# Nanobody swaps against a DUF11 domain-containing protein

Target, a DUF11 domain-containing protein: MAATLEFRLTGGATNSDPNASLGGVMSSTEVSDTPMNNLFDNVSPAEAEAGDVEYRAIDIYNSGDAYATEVAVYMSIETSSPDTQIDLGYDSVGAHASDWNGPSITDEGDTPTDSGGGNISFGHYTSSNKLTLPGITPGEAVRVWLKRIVSAGAGNTSSDQGTLTVEYA

Starting nanobody, numbered sequentially along its chain: QVQLQESGGGLVQAGGSLRLSCKASGIDSTFAEMTWYRQAPGKERELVALIYLDGRTYTVDSVKGRFTISRDNVQNTVYLEMNNLKPEDTAVYYCNAFLVKTPRWYWGQGTQVTVSS

This is the structural model for those sequences.
Amino acid sequence: MAATLEFRLTGGATNSDPNASLGGVMSSTEVSDTPMNNLFDNVSPAEAEAGDVEYRAIDIYNSGDAYATEVAVYMSIETSSPDTQIDLGYDSVGAHASDWNGPSITDEGDTPTDSGGGNISFGHYTSSNKLTLPGITPGEAVRVWLKRIVSAGAGNTSSDQGTLTVEYA
Amino acid sequence: QVQLQESGGGLVQAGGSLRLSCKASGIDSTFAEMTWYRQAPGKERELVALIYLDGRTYTVDSVKGRFTISRDNVQNTVYLEMNNLKPEDTAVYYCNAFLVKTPRWYWGQGTQVTVSS
């Protein structure tokens, strides 16, 4: 009996495109947690000059056969540019069924809504200040939203990646 | 300030029933999860049952069919109905809740359940 947590894309049961991982139904496509290099496109020169905010949704899915406890998620490796930051939030539904059709966004710059009302609440979480999550029952997932913030007037930023880590018992 | 208060524990004969309550105070009614754990002497604390905000429940195999978790949003209370109790159900039962807006777990002080053979 063990919990096993893995990252899944969202955007539909068969979605394999990280750029379409914008909420809705959990995908069967697993995302590696080191590094998180495929969730966001590179920052364009126009985005770097004007500033930019983009969102992605992933699910932390329990493929094991035991309830996952002490679940926390955080950026274990920060983005390499000081002008780029990834903030995290979660959907207040808690663990959801694998076929749950949760809130989605049409454009990656749209502010995501929480299924319980209002907007997803974001913060910056690290190994020293982790985002605590609800427990995750077998065959269910918790929805985590990622918010990438690019400061206006940012320098050239090509492969600006971070690593997301989930801890659990 | 959030507080969880368990009640309803006590001494009962094997085959009997108890209803535990956990009342939350100092917050609105928005918990993503409310959970019952138990801890027998000399053992690690173990999950018993939980209920999510949308009313879905999970109950561990050892008590499935005997224990039922439910919640009353008007009273801001979660219940554990325990039927066909066995001596191995003897433990301190703890309520645990996850607050949505400040994502933190809160624990109650526990209530003793003792099942005599």

Every structure and binding outcome here is computed, not measured.

## Round 1: Y58F+L99Q+W105Y

Problem: Would Y58F+L99Q+W105Y hurt the nanobody's grip on the target?

Solution: Yes, predicted binding weakens, so the starting design remains the current lead. In CDR3, Tyr105 gives up tryptophan's contact with target Pro134, instead touching Thr132 and hydrogen-bonding to the Leu133 and Gly135 backbone. Phe58 in CDR2 and Gln99 in CDR3 keep their predecessors' contacts, while nanobody Glu33 stops nestling against target Tyr67. Lost packing may outweigh the new bonds, but no single swap can be blamed.

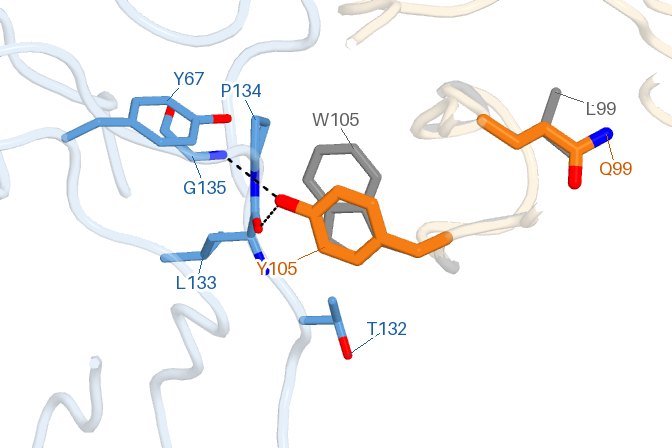
W105Y and L99Q with target Tyr67, Thr132 and Pro134; old side chains are gray, new ones orange and target residues blue. Throughout, dashed lines are the polar contacts of just the one model drawn; the text counts only contacts that most of the models share.

## Round 2: E33W+D54L+R56Y

Problem: What is the binding consequence of E33W+D54L+R56Y?

Solution: Decline, and a steep one is predicted, with no reliable bound structure. Before the swaps, CDR1's Glu33 hydrogen-bonds to target Tyr67 and Gly135. In CDR2, Asp54 grazes target Val93, and Arg56 bonds to the Ala95 backbone and forms a salt bridge with Glu140. Greasier replacements probably suit these polar partners poorly.

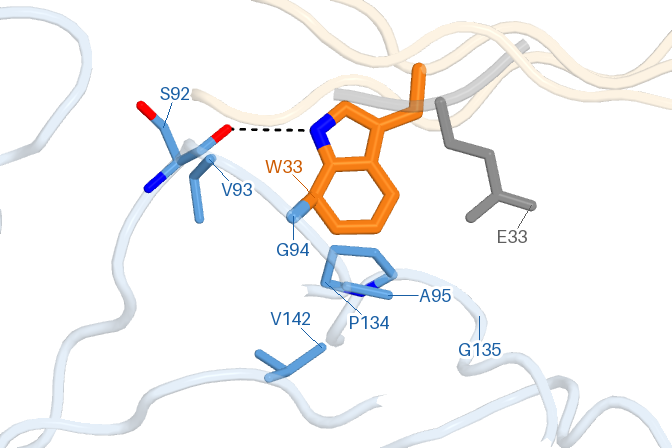
E33W with target Ala95, Pro134 and Gly135.

## Round 3: L99G

Problem: Does L99G compromise recognition of the target?

Solution: No, predicted recognition improves, and this becomes the current lead. Leu99 only brushes target Tyr90, whereas Gly99 hydrogen-bonds to it through the backbone, taking over from nanobody Val100. Shedding a little-used side chain may help CDR3 settle, though the exchanged bond hardly explains the gain.

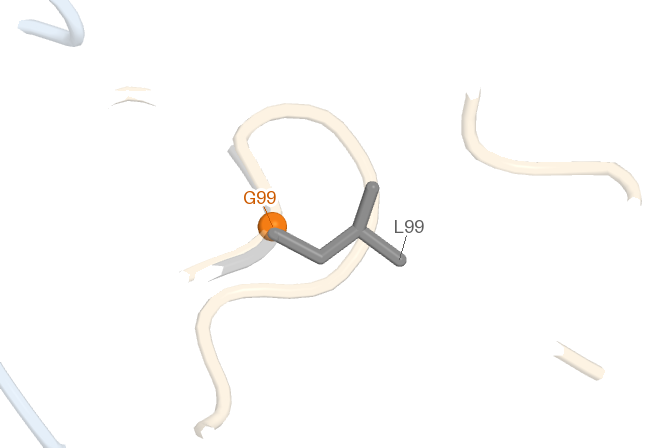
L99G, with no target residue near enough to draw.

## Round 4: P103L

Problem: How would you characterise the impact of P103L on the bound state?

Solution: The modelled bound state is essentially unaltered, and the lead keeps proline. At this CDR3 position, both residues rest against target Tyr90 and Leu131, suggesting that either aliphatic side chain suits the hydrophobic patch.

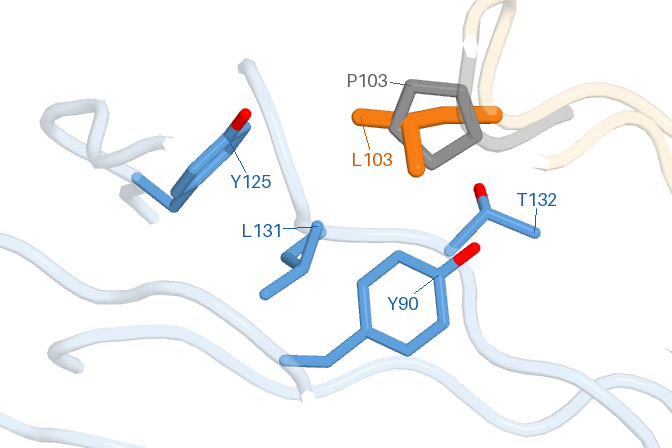
P103L with target Tyr90, Tyr125 and Leu131.

## Round 5: P103F

Problem: Is P103F a neutral change as far as binding goes?

Solution: No, it is predicted to be detrimental and is dropped. Phe103 still meets target Tyr90 and Leu131, and nanobody Val100 even regains its backbone bond to Tyr90. The contacts do not explain the loss; perhaps a broad, rigid ring fits less comfortably than proline or leucine.

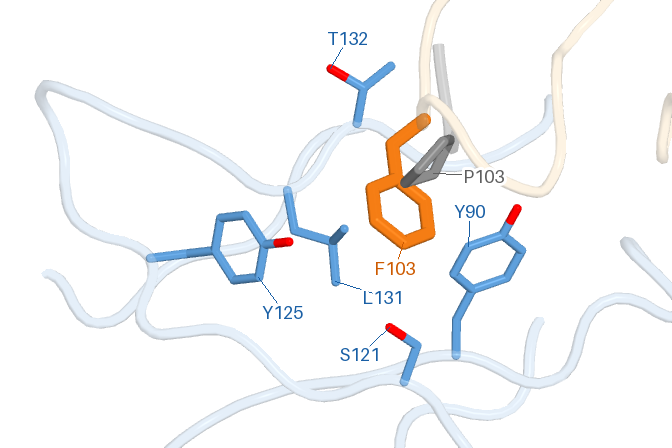
P103F with target Tyr90, Tyr125 and Leu131.

## Round 6: Y52F

Problem: Does Y52F strengthen binding to the target?

Solution: No, predicted binding stays about the same, so tyrosine remains. Removing this CDR2 hydroxyl costs hydrogen bonds to target Gly135 and Thr137, but the ring still lies against Ala95 and Thr137. Nanobody Glu33 also gains contact with target Pro134 and Gly135. The ring seems to matter more than its hydroxyl.

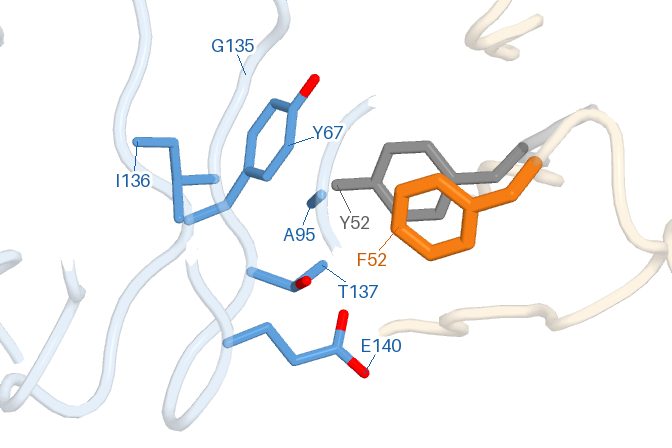
Y52F with target Ala95, Gly135 and Thr137.

## Round 7: E33Q

Problem: Would E33Q hurt the nanobody's hold on the target?

Solution: No, it is expected to improve it, and it joins the lead. Gln33 retains glutamate's hydrogen bonds to target Tyr67 and the Gly135 backbone, though it no longer leans on Tyr67. A neutral amide can both donate and accept bonds, and probably costs less to shield from water than a charge.

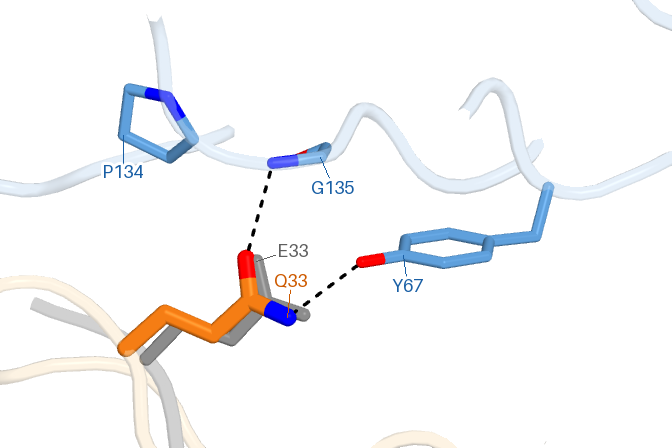
E33Q with target Tyr67, Pro134 and Gly135.

## Round 8: Y52S+G99T+P103K

Problem: What verdict describes the effect of Y52S+G99T+P103K on binding?

Solution: Decline, predicted to be severe, so the lead stands. Ser52 loses tyrosine's contacts with target Gly94, Ala95, Gly135 and Thr137. Thr99, like glycine in the current lead, only skims target Tyr90, while Lys103 keeps Leu131 and adds Tyr90. The missing ring is a plausible cause, but it is not tested alone.

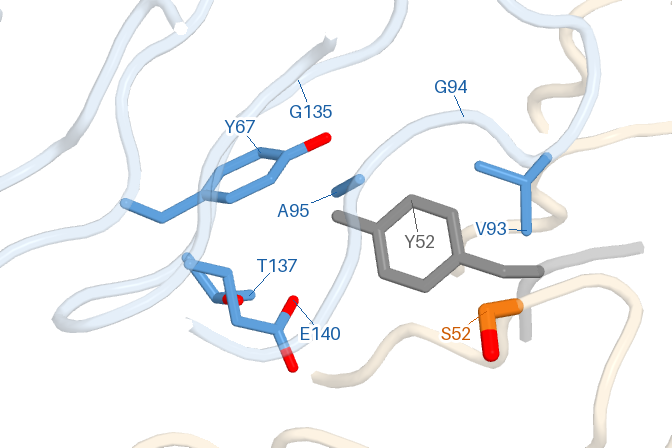
Y52S with target Gly94, Ala95, Gly135 and Thr137.

## Round 9: A32Y+L53Y+F98Q

Problem: Does A32Y+L53Y+F98Q compromise recognition of the target?

Solution: Yes, severely in the prediction, which finds no convincing complex. In the lead, CDR3's Phe98 covers target Tyr90, Thr132, Leu133 and Pro134, a largely nonpolar surface that glutamine should fit poorly. Ala32 in CDR1 and Leu53 in CDR2 sit lightly by target Ser92, where tyrosines could crowd. Either effect might contribute.

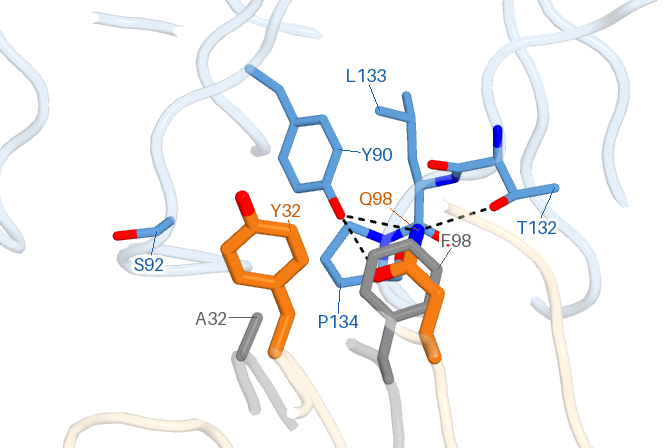
F98Q and A32Y with target Tyr90, Ser92, Leu133 and Pro134.

## Round 10: A32G

Problem: What impact does A32G have on the bound state?

Solution: Its predicted stability barely changes, and alanine stays. Gly32 gives up faint contacts with target Tyr90, Ser92, Val93 and Pro134, and nanobody Tyr52 slips off target Thr137. Alanine's methyl group apparently contributes little.

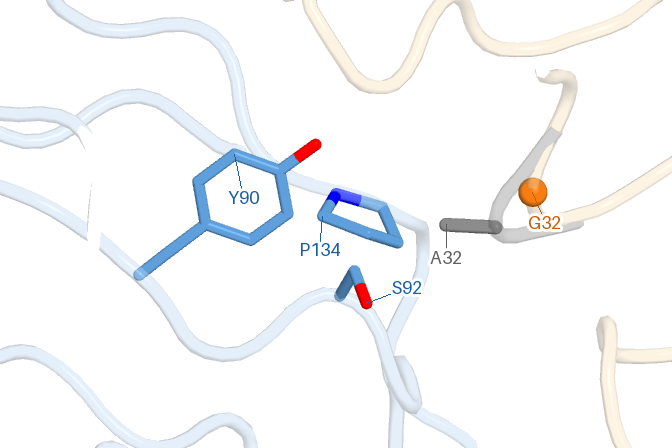
A32G with target Tyr90, Ser92 and Pro134.

## Round 11: L50W+Y52E+V100W

Problem: Is L50W+Y52E+V100W neutral for binding?

Solution: No, it is computed to be highly detrimental and is discarded. Glu52 replaces the ring's contacts with a negative charge near target Glu140, which probably repels it. In CDR2, Trp50 keeps target Tyr67 and trades packing for a hydrogen bond at Thr137, while Tyr58 loses target Pro138. Trp100 keeps target Ser92 and adds a backbone bond to Tyr90. The swaps' individual effects remain unresolved.

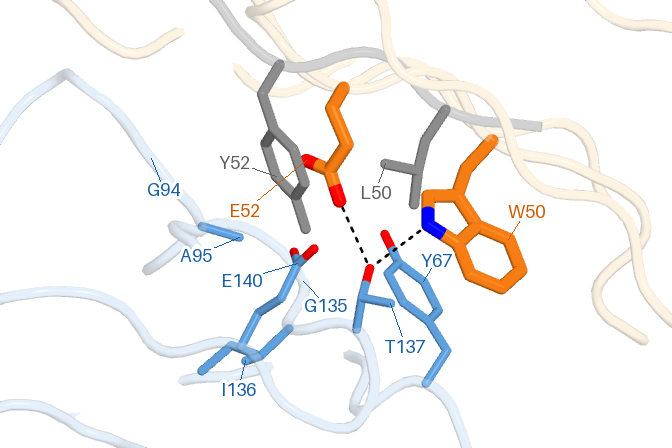
Y52E and L50W with target Tyr67, Thr137 and Glu140.

## Round 12: T30R

Problem: Does T30R strengthen binding to the target?

Solution: Yes, predicted binding strengthens, and the lead takes the swap. Thr30 in CDR1 has no lasting partner, whereas Arg30 hydrogen-bonds to the backbone of target Gly116. Arginine's length and donor-rich tip likely bring this loop within reach.

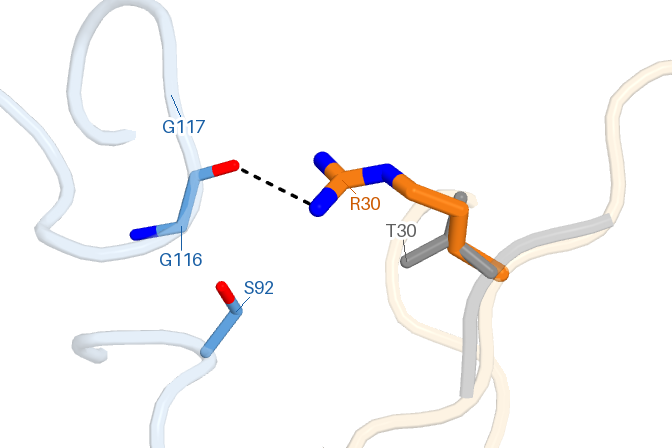
T30R with target Ser92, Gly116 and Gly117.

## Round 13: A32S

Problem: Would A32S loosen the nanobody's grip?

Solution: No, modelled binding holds steady, and the lead is unchanged. Ser32 turns alanine's light touches into hydrogen bonds with target Tyr90 and the Ser92 backbone. Nanobody Tyr52 and Gly99 also gain bonds, to target Thr137 and Tyr90 respectively. These may merely replace bonds to water, yielding no net benefit.

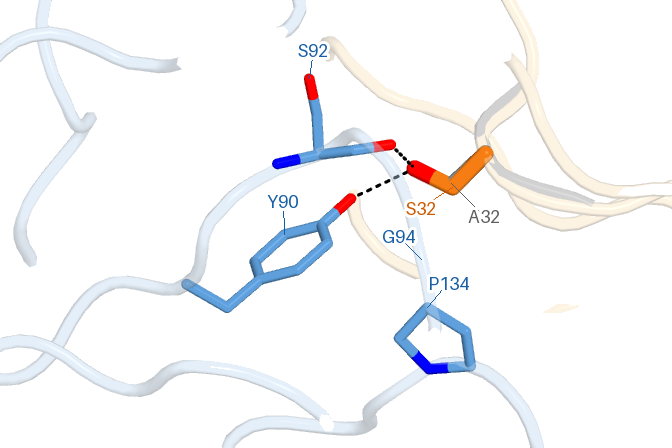
A32S with target Tyr90, Ser92 and Pro134.

## Round 14: G99P

Problem: What is the binding consequence of G99P?

Solution: None, to judge by the prediction, so glycine stays. Both residues only graze target Tyr90, although nanobody Val100 now bonds to it and Tyr52 to target Thr137. Since rigid proline serves equally well, glycine's earlier advantage may reflect compactness more than flexibility.

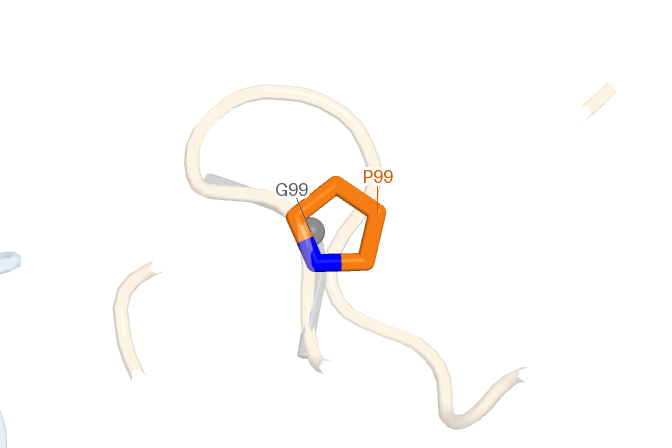
G99P, with no target residue near enough to draw.

## Round 15: D28E+D54N+T102G

Problem: Does D28E+D54N+T102G compromise recognition of the target?

Solution: No, recognition is predicted to improve, and all three swaps enter the lead. Positions 28 in CDR1 and 102 in CDR3 stay clear of the target, and Asn54 touches target Val93 as aspartate does. Elsewhere, Arg30 gains a hydrogen bond to target Ser92, Leu53 shifts from Ser92 to Val93, and Pro103 regains Tyr90. The benefit may be indirect, through loop positioning, and cannot be assigned to one swap.

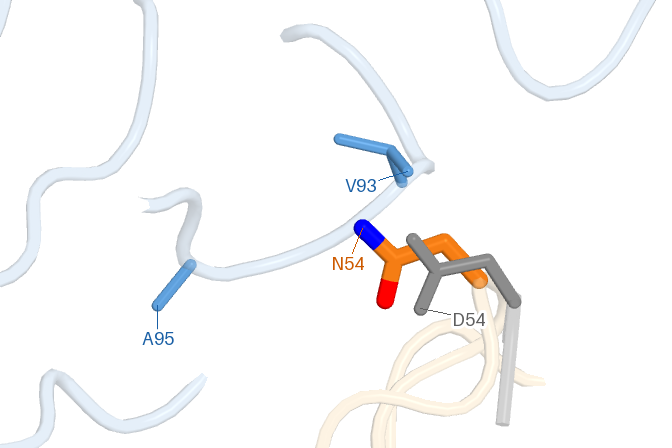
D54N with target Val93 and Ala95.

## Round 16: Y52F+R56I+Y58K

Problem: How would you characterise the impact of Y52F+R56I+Y58K on the bound state?

Solution: The modelled bound state is strongly destabilised, so the lead stands. Ile56 loses arginine's contact with target Ala97 and its salt bridge to Glu140. Lys58 takes over that bridge and keeps Thr137, but abandons Pro138. Phe52 retains only target Ala95, and nanobody Leu50 and Leu53 lose packing too. Y52F alone is tolerated in an earlier lead, which points to the other swaps or the combination.

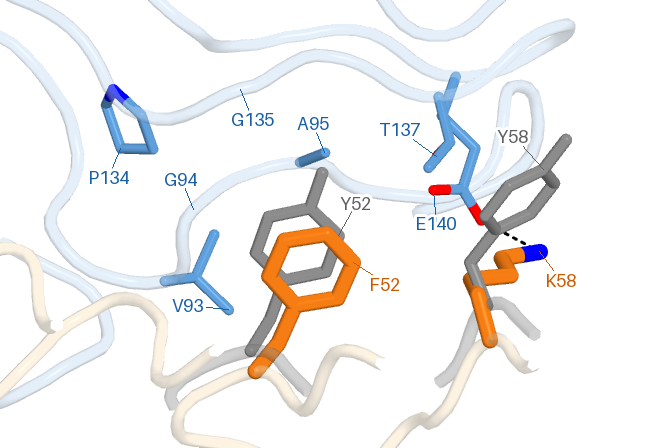
Y52F and Y58K with target Ala95, Thr137 and Glu140.

## Round 17: W105V

Problem: Is W105V a neutral change for binding?

Solution: No, it is predicted to be very damaging, leaving no trustworthy bound arrangement, and is dropped. Trp105 lies against target Pro134, and aromatic faces pair well with proline rings. Valine is probably too short to supply that surface or to support CDR3 in the same way.

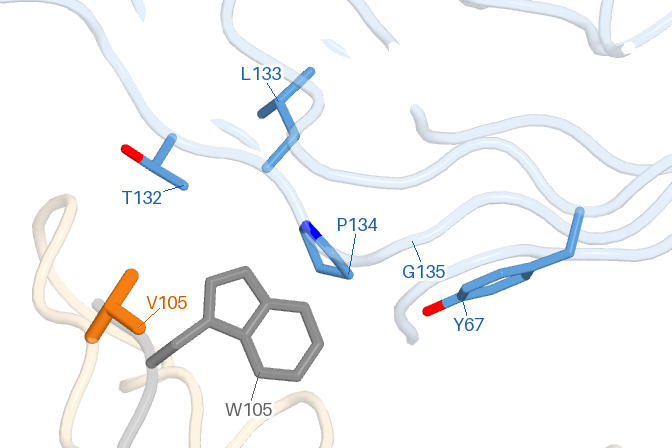
W105V with target Thr132, Leu133 and Pro134.

## Round 18: A32K

Problem: Does A32K strengthen binding to the target?

Solution: No, predicted binding gets far weaker, with no dependable complex, so alanine stays. Ala32 sits against target Ser92. With glycine and serine tolerated in earlier leads, the site probably lacks room for a long, charged side chain.

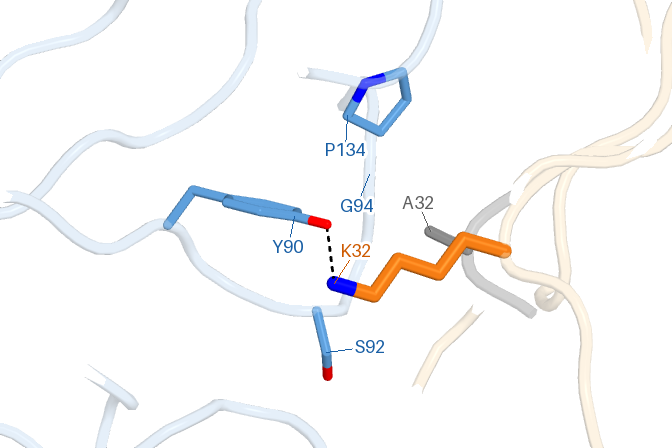
A32K with target Tyr90, Ser92 and Pro134.

## The resulting design

The best design carries D28E+T30R+E33Q+D54N+L99G+T102G. It is predicted to bind far better than the start, with a confidently modelled interface.

Final sequence: QVQLQESGGGLVQAGGSLRLSCKASGIESRFAQMTWYRQAPGKERELVALIYLNGRTYTVDSVKGRFTISRDNVQNTVYLEMNNLKPEDTAVYYCNAFGVKGPRWYWGQGTQVTVSS

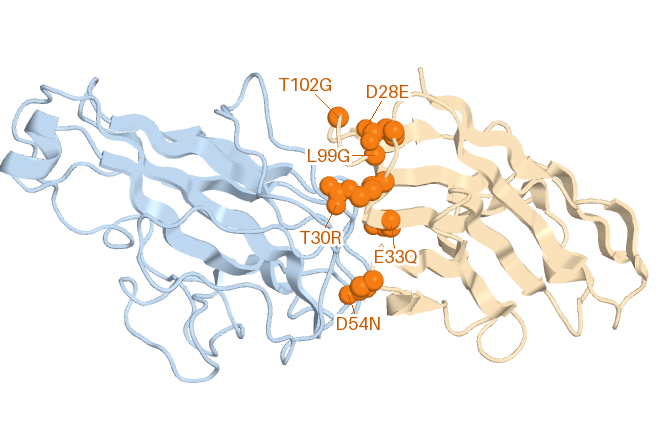
The final complex, with the target pale blue, the nanobody pale orange and side chains that differ from the start as orange spheres.

## What this target wants

The predictions favor nonpolar cover for the target surface around Tyr90 and Leu131 to Pro134. Nanobody Phe98 and Trp105 supply aromatic faces there, alongside proline or leucine at 103. Nanobody Leu47, in the framework, and Leu50 meet target Tyr67, while rings at 52 and 58 lie along the target's Ala95, Thr137 and Pro138. The hydroxyl at 52 appears optional.

Among the nanobody's polar residues, the models favor neutral Gln33 for target Tyr67 and Gly135, and far-reaching Arg30 for Ser92 and Gly116. The lead also keeps Arg56 opposite target Glu140, though that pairing is never tested alone. Nanobody positions 32 and 99 do best with compact residues. Glu28, Asn54 and Gly102 are supported only as a group.

The predictions argue against lysine at 32, phenylalanine at 103 and valine at 105. Less certainly, since the evidence comes from combined swaps, they discourage removing the rings at 52, 58 or 98 and placing a negative charge near target Glu140. Extra hydrogen bonds alone do not guarantee better predicted binding.